# Reshaping a nanobody's interface with a coil containing protein

The surface that this nanobody covered was largely helical and rich in lysine and arginine. Between these long, positively charged side chains lay a few acidic and hydrophobic ones, and a phenylalanine sat close to a short loop. The target is known here simply as a coil containing protein.

Target sequence: MKKYPQEKFNSVNQYMNELEETIEILELEISRLKIWRNENFFHNGTAIGHMNMEYRTRLKKEVARLREELKDRDETRKLFDSTYEK

Starting nanobody (VHH, 122 residues): QVQLQESGGGLVQAGGSLRLSCAVSGSTSGIDNMDWYRQAPGKQRELVASLASDGTTGYADSVKGRFTITRDNAKNTVYLQMNSLKPEDTAVYYCHADFDVRARWIEDFDYWGQGTQVTVSS

Co-folded model of the target and the binder:
């Protein structure tokens, strides 16, 4: 019978928590940039406006990537739970 | 999934008017803003008008006072009324949906239509 790998399980949970925290930070920044655009429509056609909206688009893509990673880690954790006795 | 389809583009004389439509299919839950962008050949795509879920609107200075963005929630359709059109308004116009990144049911947060050509002759 395989020994319960508590240290590996804790490492997965810690990494998932770090992903969730990163996602929350990025979500806040994406929201702040939306608010900035709505309040600062004057800058829409400026270099600053283009840079901010491109940056916001990159942040959205990173959130999507991190959510995929979080899903993958959660599936690994579920397989881990089903494989080992507590 | 969400799909956007623009219509209403065409050829119009300067000073004329057009109304663009953007039909939204799929769930509209979680949309923060519906936007109109345009892109003239050789130029960057630019934000023209925006309508937030709370009804707040914003317009680029170049179209302010001439263009109006509205929404018909019963038809899930967003409109861009374009009045006093100028040759400088000639572009492909794109509809865009900007989803709240906290919407758990959706994996993409930016949806674009295929565009509709607006050509304003002098």
């Amino acid at each position: 019978m395989k020994k319960y790998p508590q240290e590996k399980f804790n490492s997965v949970n810690q990494y998932m928590n770090e992903l969730e925290e990163t996602i929350e930070i990025l979500e806040l920044e994406i929201s702040r940039l939306k608010i900035w655009r709505n309040e600062n429509f004057f800058h829409n056609g400026t270099a600053i406006g283009h840079m901010n909206m491109e940056y916001r688009t990159r942040l959205k893509k990173e959130v999507a990537r991190l959510r995929e990673e979080l899903k993958d880690r959660d599936e690994t954790r579920k397989l881990f739970d089903s494989t080992y006795e507590k | 999934q969400v799909q956007l389809q623009e219509s209403g583009g065409g050829l119009v004389q300067a000073g004329g008017s057009l109304r663009l439509s953007c039909a939204v299919s799929g769930s509209t839950s979680g949309i923060d803003n519906m936007d109109w962008y345009r892109q003239a050949p050789g130029k960057q795509r630019e934000l023209v008008a925006s309508l937030a879920s709370d009804g707040t609107t914003g317009y680029a200075d170049s179209v302010k006072g001439r263009f109006t963005i509205t929404r018909d929630n019963a038809k899930n359709t967003v409109y861009l009324q374009m009045n006093s059109l100028k040759p400088e308004d000639t572009a492909v116009y794109y509809c865009h949906a900007d989803f709240d990144v906290r919407a758990r049911w959706i994996e993409d947060f930016d949806y674009w239509g295929q565009g509709t050509q607006v050509t304003v002759s002098s």

All structures and binding effects described here were computed, and none was measured. Residues are numbered sequentially along each chain, without an antibody numbering scheme.

In the starting model, the binder's D32 (CDR1) formed a salt bridge with target K34, while D35 (CDR1) and S50 (CDR2) engaged target R37. Framework residue L47 lay against the target's F41 and N44. In CDR3, D98 paired with target R56 and K60, V101 rested on E27 and I30, and F109 and D110 both met K60.

Each design was made from, and compared with, the best one so far, called the template. Mutations always refer to the binder.

## Design 1: G58I

Introduced into this binder, G58I was a predicted improvement for binding. The CDR2 glycine had only grazed target F41, whereas isoleucine packed against both N38 and F41. A hydrophobic side chain probably supplied surface that glycine could not offer to the aromatic ring. The pose also shifted, and the binder's N33 gained a hydrogen bond to target K34, so the benefit may not have been purely local. This design became the template.

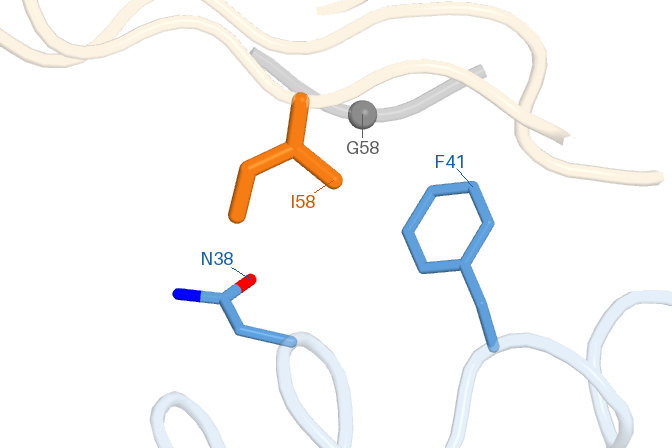
G58I beside target N38 and F41, with the old side chain in gray, the new one in orange and target residues in blue. Each close-up shows one of several predicted models, with close polar atoms joined by dashes; the description keeps to bonds found in a majority of the models.

## Design 2: D98T

D98T greatly weakened predicted affinity for the target. The CDR3 aspartate had formed salt bridges with target R56 and K60, and with threonine the binder could not be placed reliably. Threonine can hydrogen-bond but has no charge, which suggested that these basic residues needed an acidic partner. D98 was kept.

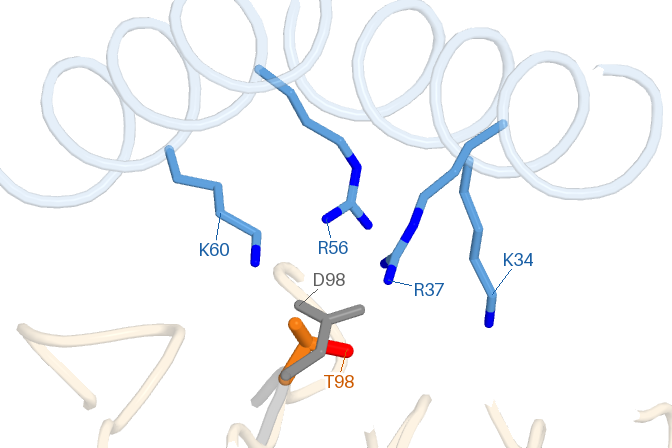
D98T with target K34, R37, R56 and K60.

## Design 3: F109Y

Against the target, the F109Y variant was predicted to perform better than the template. Phenylalanine at this CDR3 position had packed on target K60 and A64 and made a backbone hydrogen bond to K60. Tyrosine preserved all of this and added a hydrogen bond to target R67. Its hydroxyl was the likely source of the gain, reaching a polar partner without sacrificing the ring. Y109 joined I58 in the template.

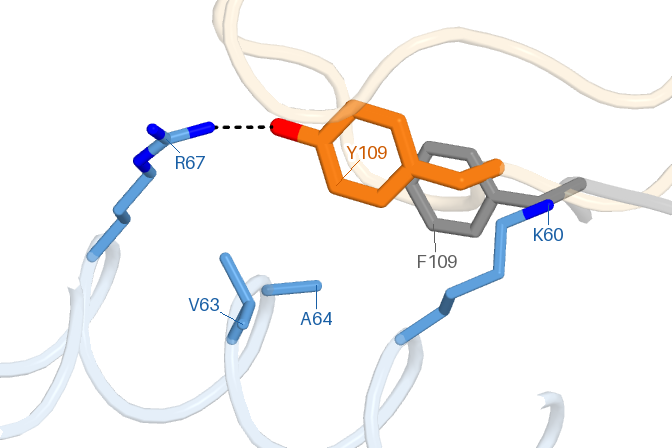
F109Y with target K60, V63, A64 and R67.

## Design 4: F99M+A103E

Once F99M+A103E was introduced into CDR3, the modelled interaction strengthened. F99 had only brushed target K60, and methionine made no lasting contact. A103 had not engaged the target, but glutamate made a backbone hydrogen bond to target R67. The binder's Y109 meanwhile lost its backbone bond to K60.

Extra negative charge might suit this basic surface, although no salt bridge appeared for E103. Neither mutation was tested alone, so the credit could not be divided. Both were carried forward.

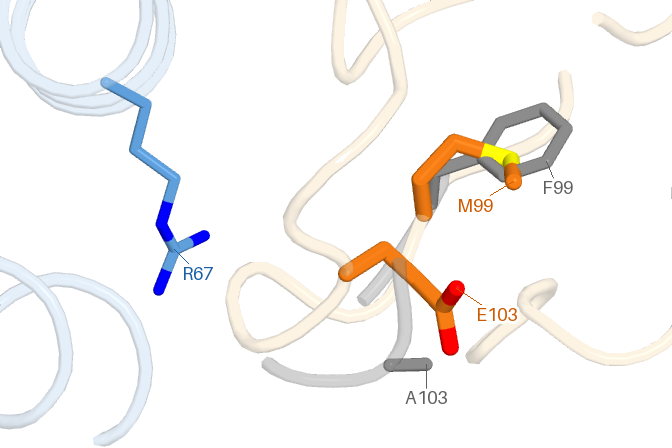
F99M+A103E with target R67.

## Design 5: D108G+Y109P

With D108G+Y109P, predicted binding dropped sharply. In CDR3, D108 had been only marginally in touch with target K61, but Y109 had packed on K60, V63 and A64 and hydrogen-bonded to R67. Neither replacement held a steady contact, and the binder adopted a different pose. Losing the aromatic ring was a plausible cause, though a flexible glycine next to a constrained proline could also have reshaped the loop. The template was unchanged.

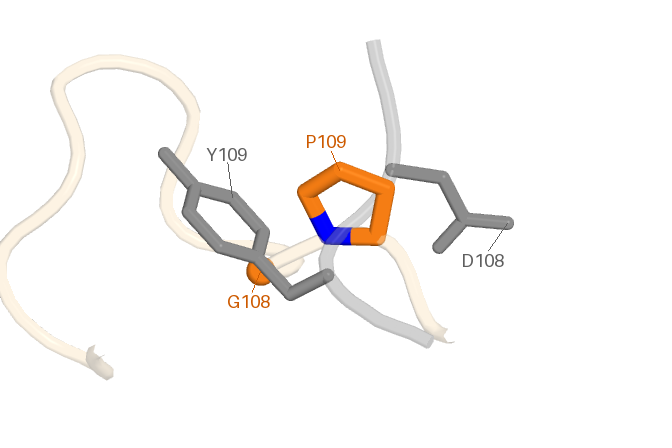
D108G+Y109P, with the old binder laid onto the new pose and no target residue close enough to draw.

## Design 6: Y109F

The complex formed with the Y109F binder was predicted to be much looser than with the template. Phenylalanine still lay against target K60 and A64, but the packing on V63 and the hydrogen bond to R67 disappeared. The binder's R104 also drew away from R67, and new contacts from D35 and S50 to target R37 did not make up the difference. This reversal of design 3 supported a role for the hydroxyl in this setting, and tyrosine stayed.

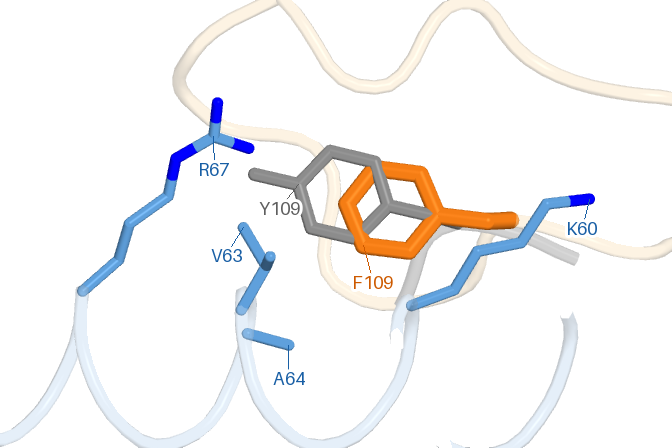
Y109F with target K60, V63, A64 and R67.

## Design 7: D32I+R104G+Y109F

In this binder, D32I+R104G+Y109F was a major setback for predicted binding. In the template, D32 had paired with target K34, and Y109 had hydrogen-bonded to R67. R104, in CDR3, had packed against that same arginine despite their like charges. The variant gave no dependable pose. Any relief from removing that repulsion was apparently outweighed, but because Y109F alone had already been very costly, little could be concluded about the other mutations. None was retained.

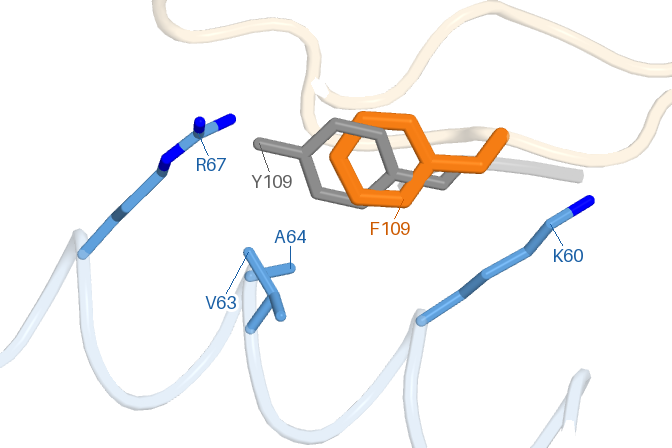
The Y109F mutation of this design, with target K60, V63, A64 and R67.

## Design 8: I106V

I106V left predicted affinity essentially as it was. Neither isoleucine nor the smaller valine made steady contact with the target from this CDR3 position. The nearby E103 lost its backbone bond to target R67, and R104 its packing there, at no evident cost, suggesting that those contacts were dispensable. The template kept I106.

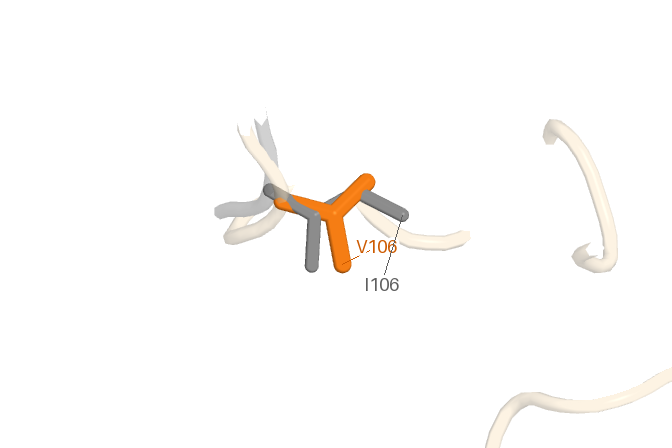
I106V, with no target residue close enough to draw.

## Design 9: W105D

The W105D variant performed on par with the template in the prediction. The CDR3 tryptophan had no persistent target contact, and aspartate only skimmed target K71, while the binder's E103 again lost its bond to R67. Even on a basic surface, an added acid seemed to bring little when it formed no salt bridge. The mutation was not adopted.

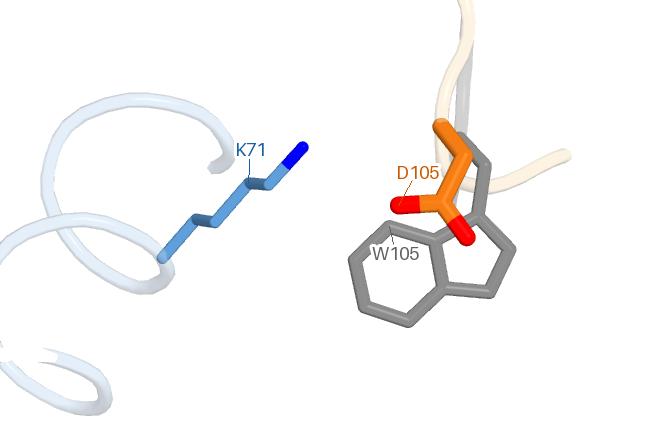
W105D with target K71.

## Design 10: D54S

After D54S was introduced, the computed interaction persisted about unaltered. This CDR2 position did not engage the target as either aspartate or serine. The contrast with D98T suggested that where a negative charge sat mattered more than the binder's overall charge. The template remained the same.

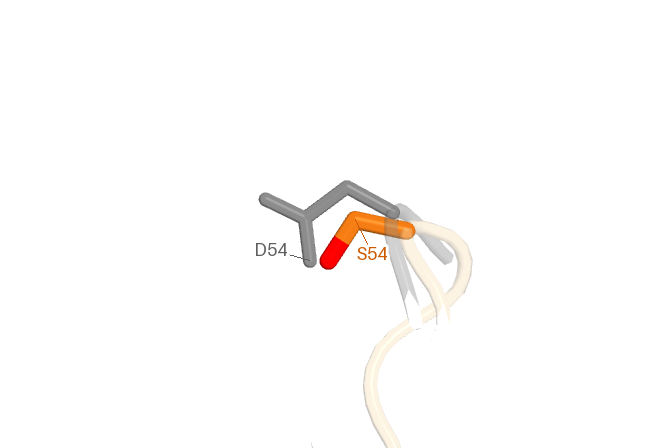
D54S, with no target residue close enough to draw.

## Design 11: N33S+I106V+Y109F

With N33S+I106V+Y109F, modelled binding held roughly steady. Serine in CDR1 kept the hydrogen bond that N33 had made to target K34. F109 lost the tyrosine's bond to target R67 but this time retained its packing on K60, V63 and A64. V106 picked up a backbone hydrogen bond to R67, and the binder's D98 gained a salt bridge with K34.

These contacts may have offset the missing hydroxyl, so the cost of Y109F appeared to depend on the surrounding sequence. The combination was not carried forward.

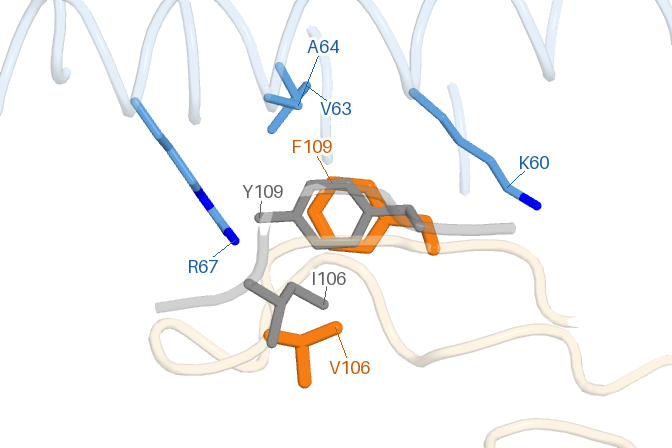
I106V and Y109F with target K60, V63, A64 and R67.

## Design 12: Y109R

The complex bearing Y109R was expected to be far looser than the template's. Tyrosine had lain across target K60, V63 and A64 and bonded to R67, whereas the arginine variant found no convincing pose. The mutation removed the ring and put a positive charge into a site flanked by lysine and arginine, and both changes probably hurt. Y109 was kept.

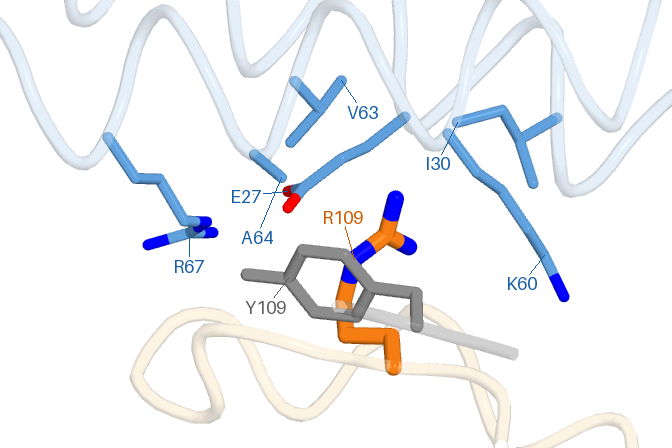
Y109R with target E27, I30, K60, V63, A64 and R67.

## Design 13: D110Y

D110Y was a large predicted setback for binding. The CDR3 aspartate had formed a salt bridge with target K60, and with tyrosine the binder's placement became uncertain. The ring that suited position 109 did not suit its neighbor, presumably because it removed the charge pairing, added too much bulk, or both. The template retained D110.

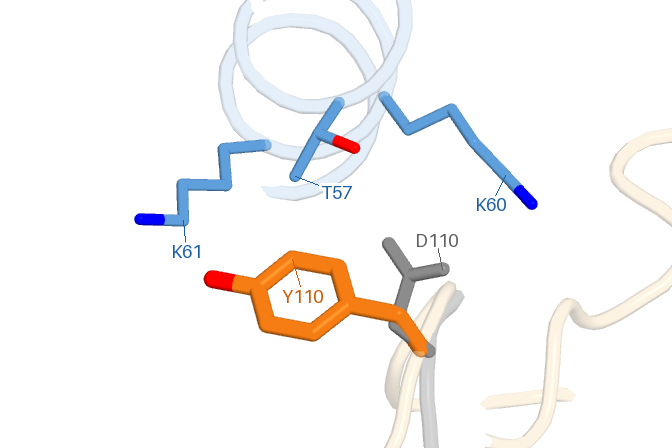
D110Y with target T57, K60 and K61.

## Design 14: N33Y+E103Q

N33Y+E103Q strongly reduced predicted affinity. At position 33, tyrosine packed on target K34 but lost the hydrogen bond that asparagine had made. Glutamine at 103 kept the backbone bond to target R67 while giving up the negative charge. A bulky ring beside K34 or weaker attraction to the basic surface could have contributed, but the contacts did not fully explain so large a drop. Both mutations were discarded.

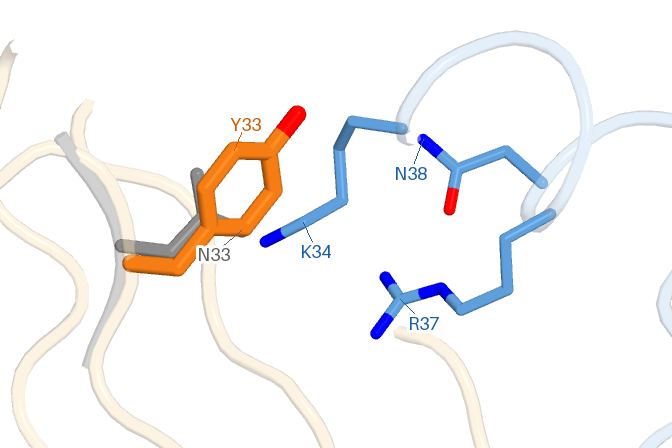
N33Y with target K34, R37 and N38.

## Design 15: D32S+S50K

The D32S+S50K variant was predicted to perform far worse than the template. D32 had been salt-bridged to target K34, and S50 had sat in light contact with target R37. No trustworthy pose emerged for the variant. Removing an acid beside one basic residue and adding a lysine beside another could each have been unfavorable, and this design could not separate them. The template stood.

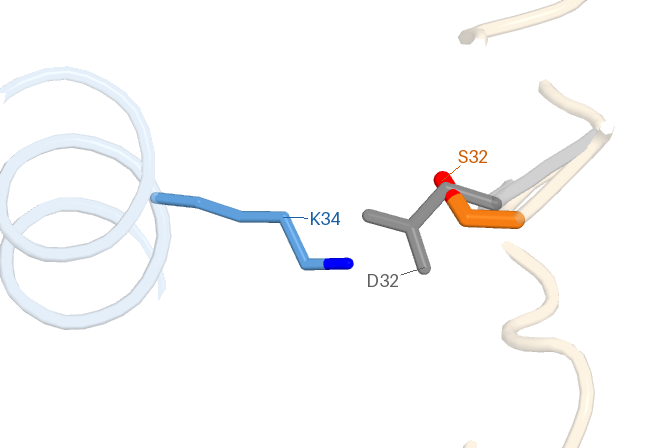
D32S with target K34, the variant laid onto the earlier design's pose.

## Design 16: D98F

Once D98F was introduced, the predicted interaction weakened greatly. In place of the aspartate's salt bridges to target R56 and K60, phenylalanine offered a neutral ring, and no binding pose could be settled on. A small polar residue and a large hydrophobic one had now fared similarly here, pointing to the lost charge as the common cause. D98 stayed.

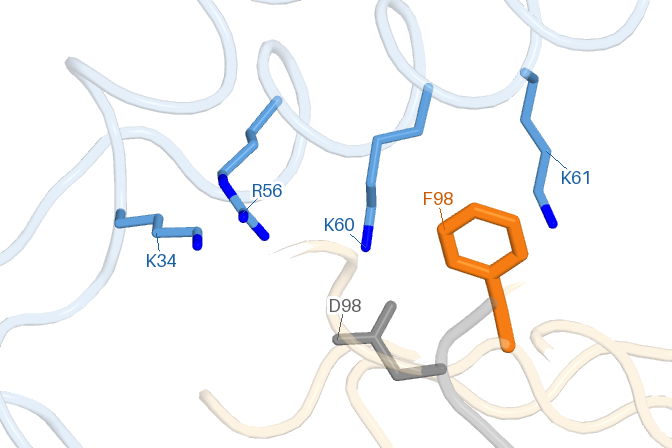
D98F with target K34, R56, K60 and K61.

## Design 17: N33T+I58L+I106V

With N33T+I58L+I106V, binding rose according to the model. Threonine kept the hydrogen bond from position 33 to target K34 and added packing against it, plausibly through its methyl group. Leucine covered target N38 and F41 as isoleucine had, and position 106 still made no steady contact. Elsewhere, the binder's Y37 packed on target M53 and D98 gained a salt bridge with K34, while E103 lost its bond to R67.

I106V alone had been neutral, which hinted at N33T, I58L or the combination as the source of the gain. All three were carried forward.

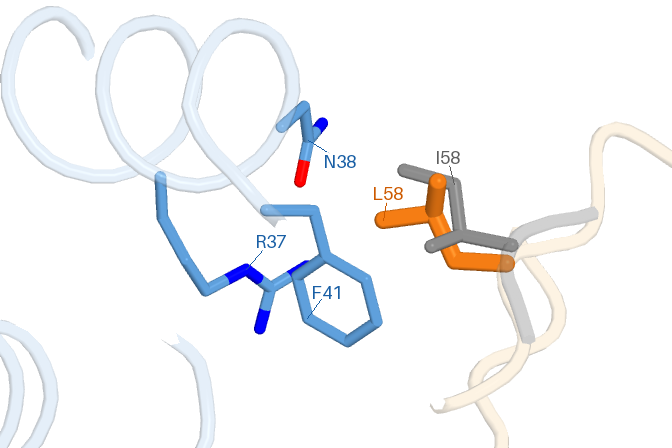
I58L with target R37, N38 and F41.

## The resulting nanobody

Design 17 was the best overall, with a confidently modelled interface and far better predicted binding than the starting nanobody. It differed from the start by N33T+G58L+F99M+A103E+I106V+F109Y.

Final sequence: QVQLQESGGGLVQAGGSLRLSCAVSGSTSGIDTMDWYRQAPGKQRELVASLASDGTTLYADSVKGRFTITRDNAKNTVYLQMNSLKPEDTAVYYCHADMDVRERWVEDYDYWGQGTQVTVSS

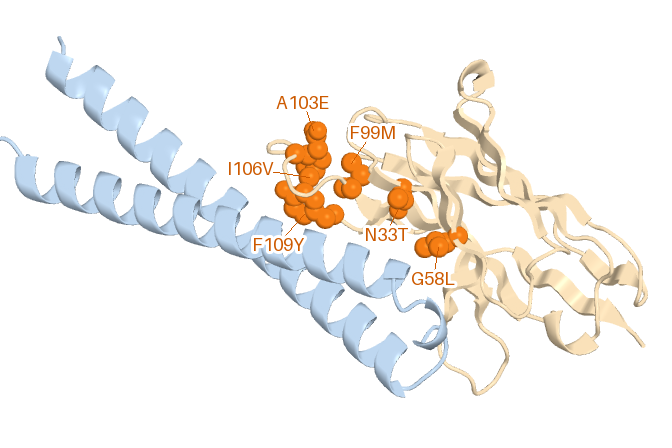
The whole final complex, with the target in pale blue, the binder in pale orange and side chains that differ from the start as orange spheres.

## What this target wants from a binder

The predictions favored acidic side chains placed directly against the target's basic residues. The clearest cases were the binder's D98, which finally paired with K34, R56 and K60, and D110, which paired with K60. D32 beside K34 and D108 beside K61 fitted the same pattern, although neither was mutated alone.

They also favored an aromatic ring at binder position 109, lying on target K60, V63 and A64, preferably tyrosine for its hydrogen bond to R67. Position 58 suited leucine or isoleucine against target N38 and F41, and position 33 suited a compact hydrogen-bonding residue, such as threonine, beside K34. The binder's V101, L47, Y37 and Q44 supplied further contacts but were never varied. Positions 54, 105 and 106 tolerated the mutations tried, with no predicted gain on their own.

The predictions argued against neutralizing D98 or D110 and against giving up the ring at 109. With less certainty, they also disfavored bulk at position 33 and new positive charge facing this already basic surface.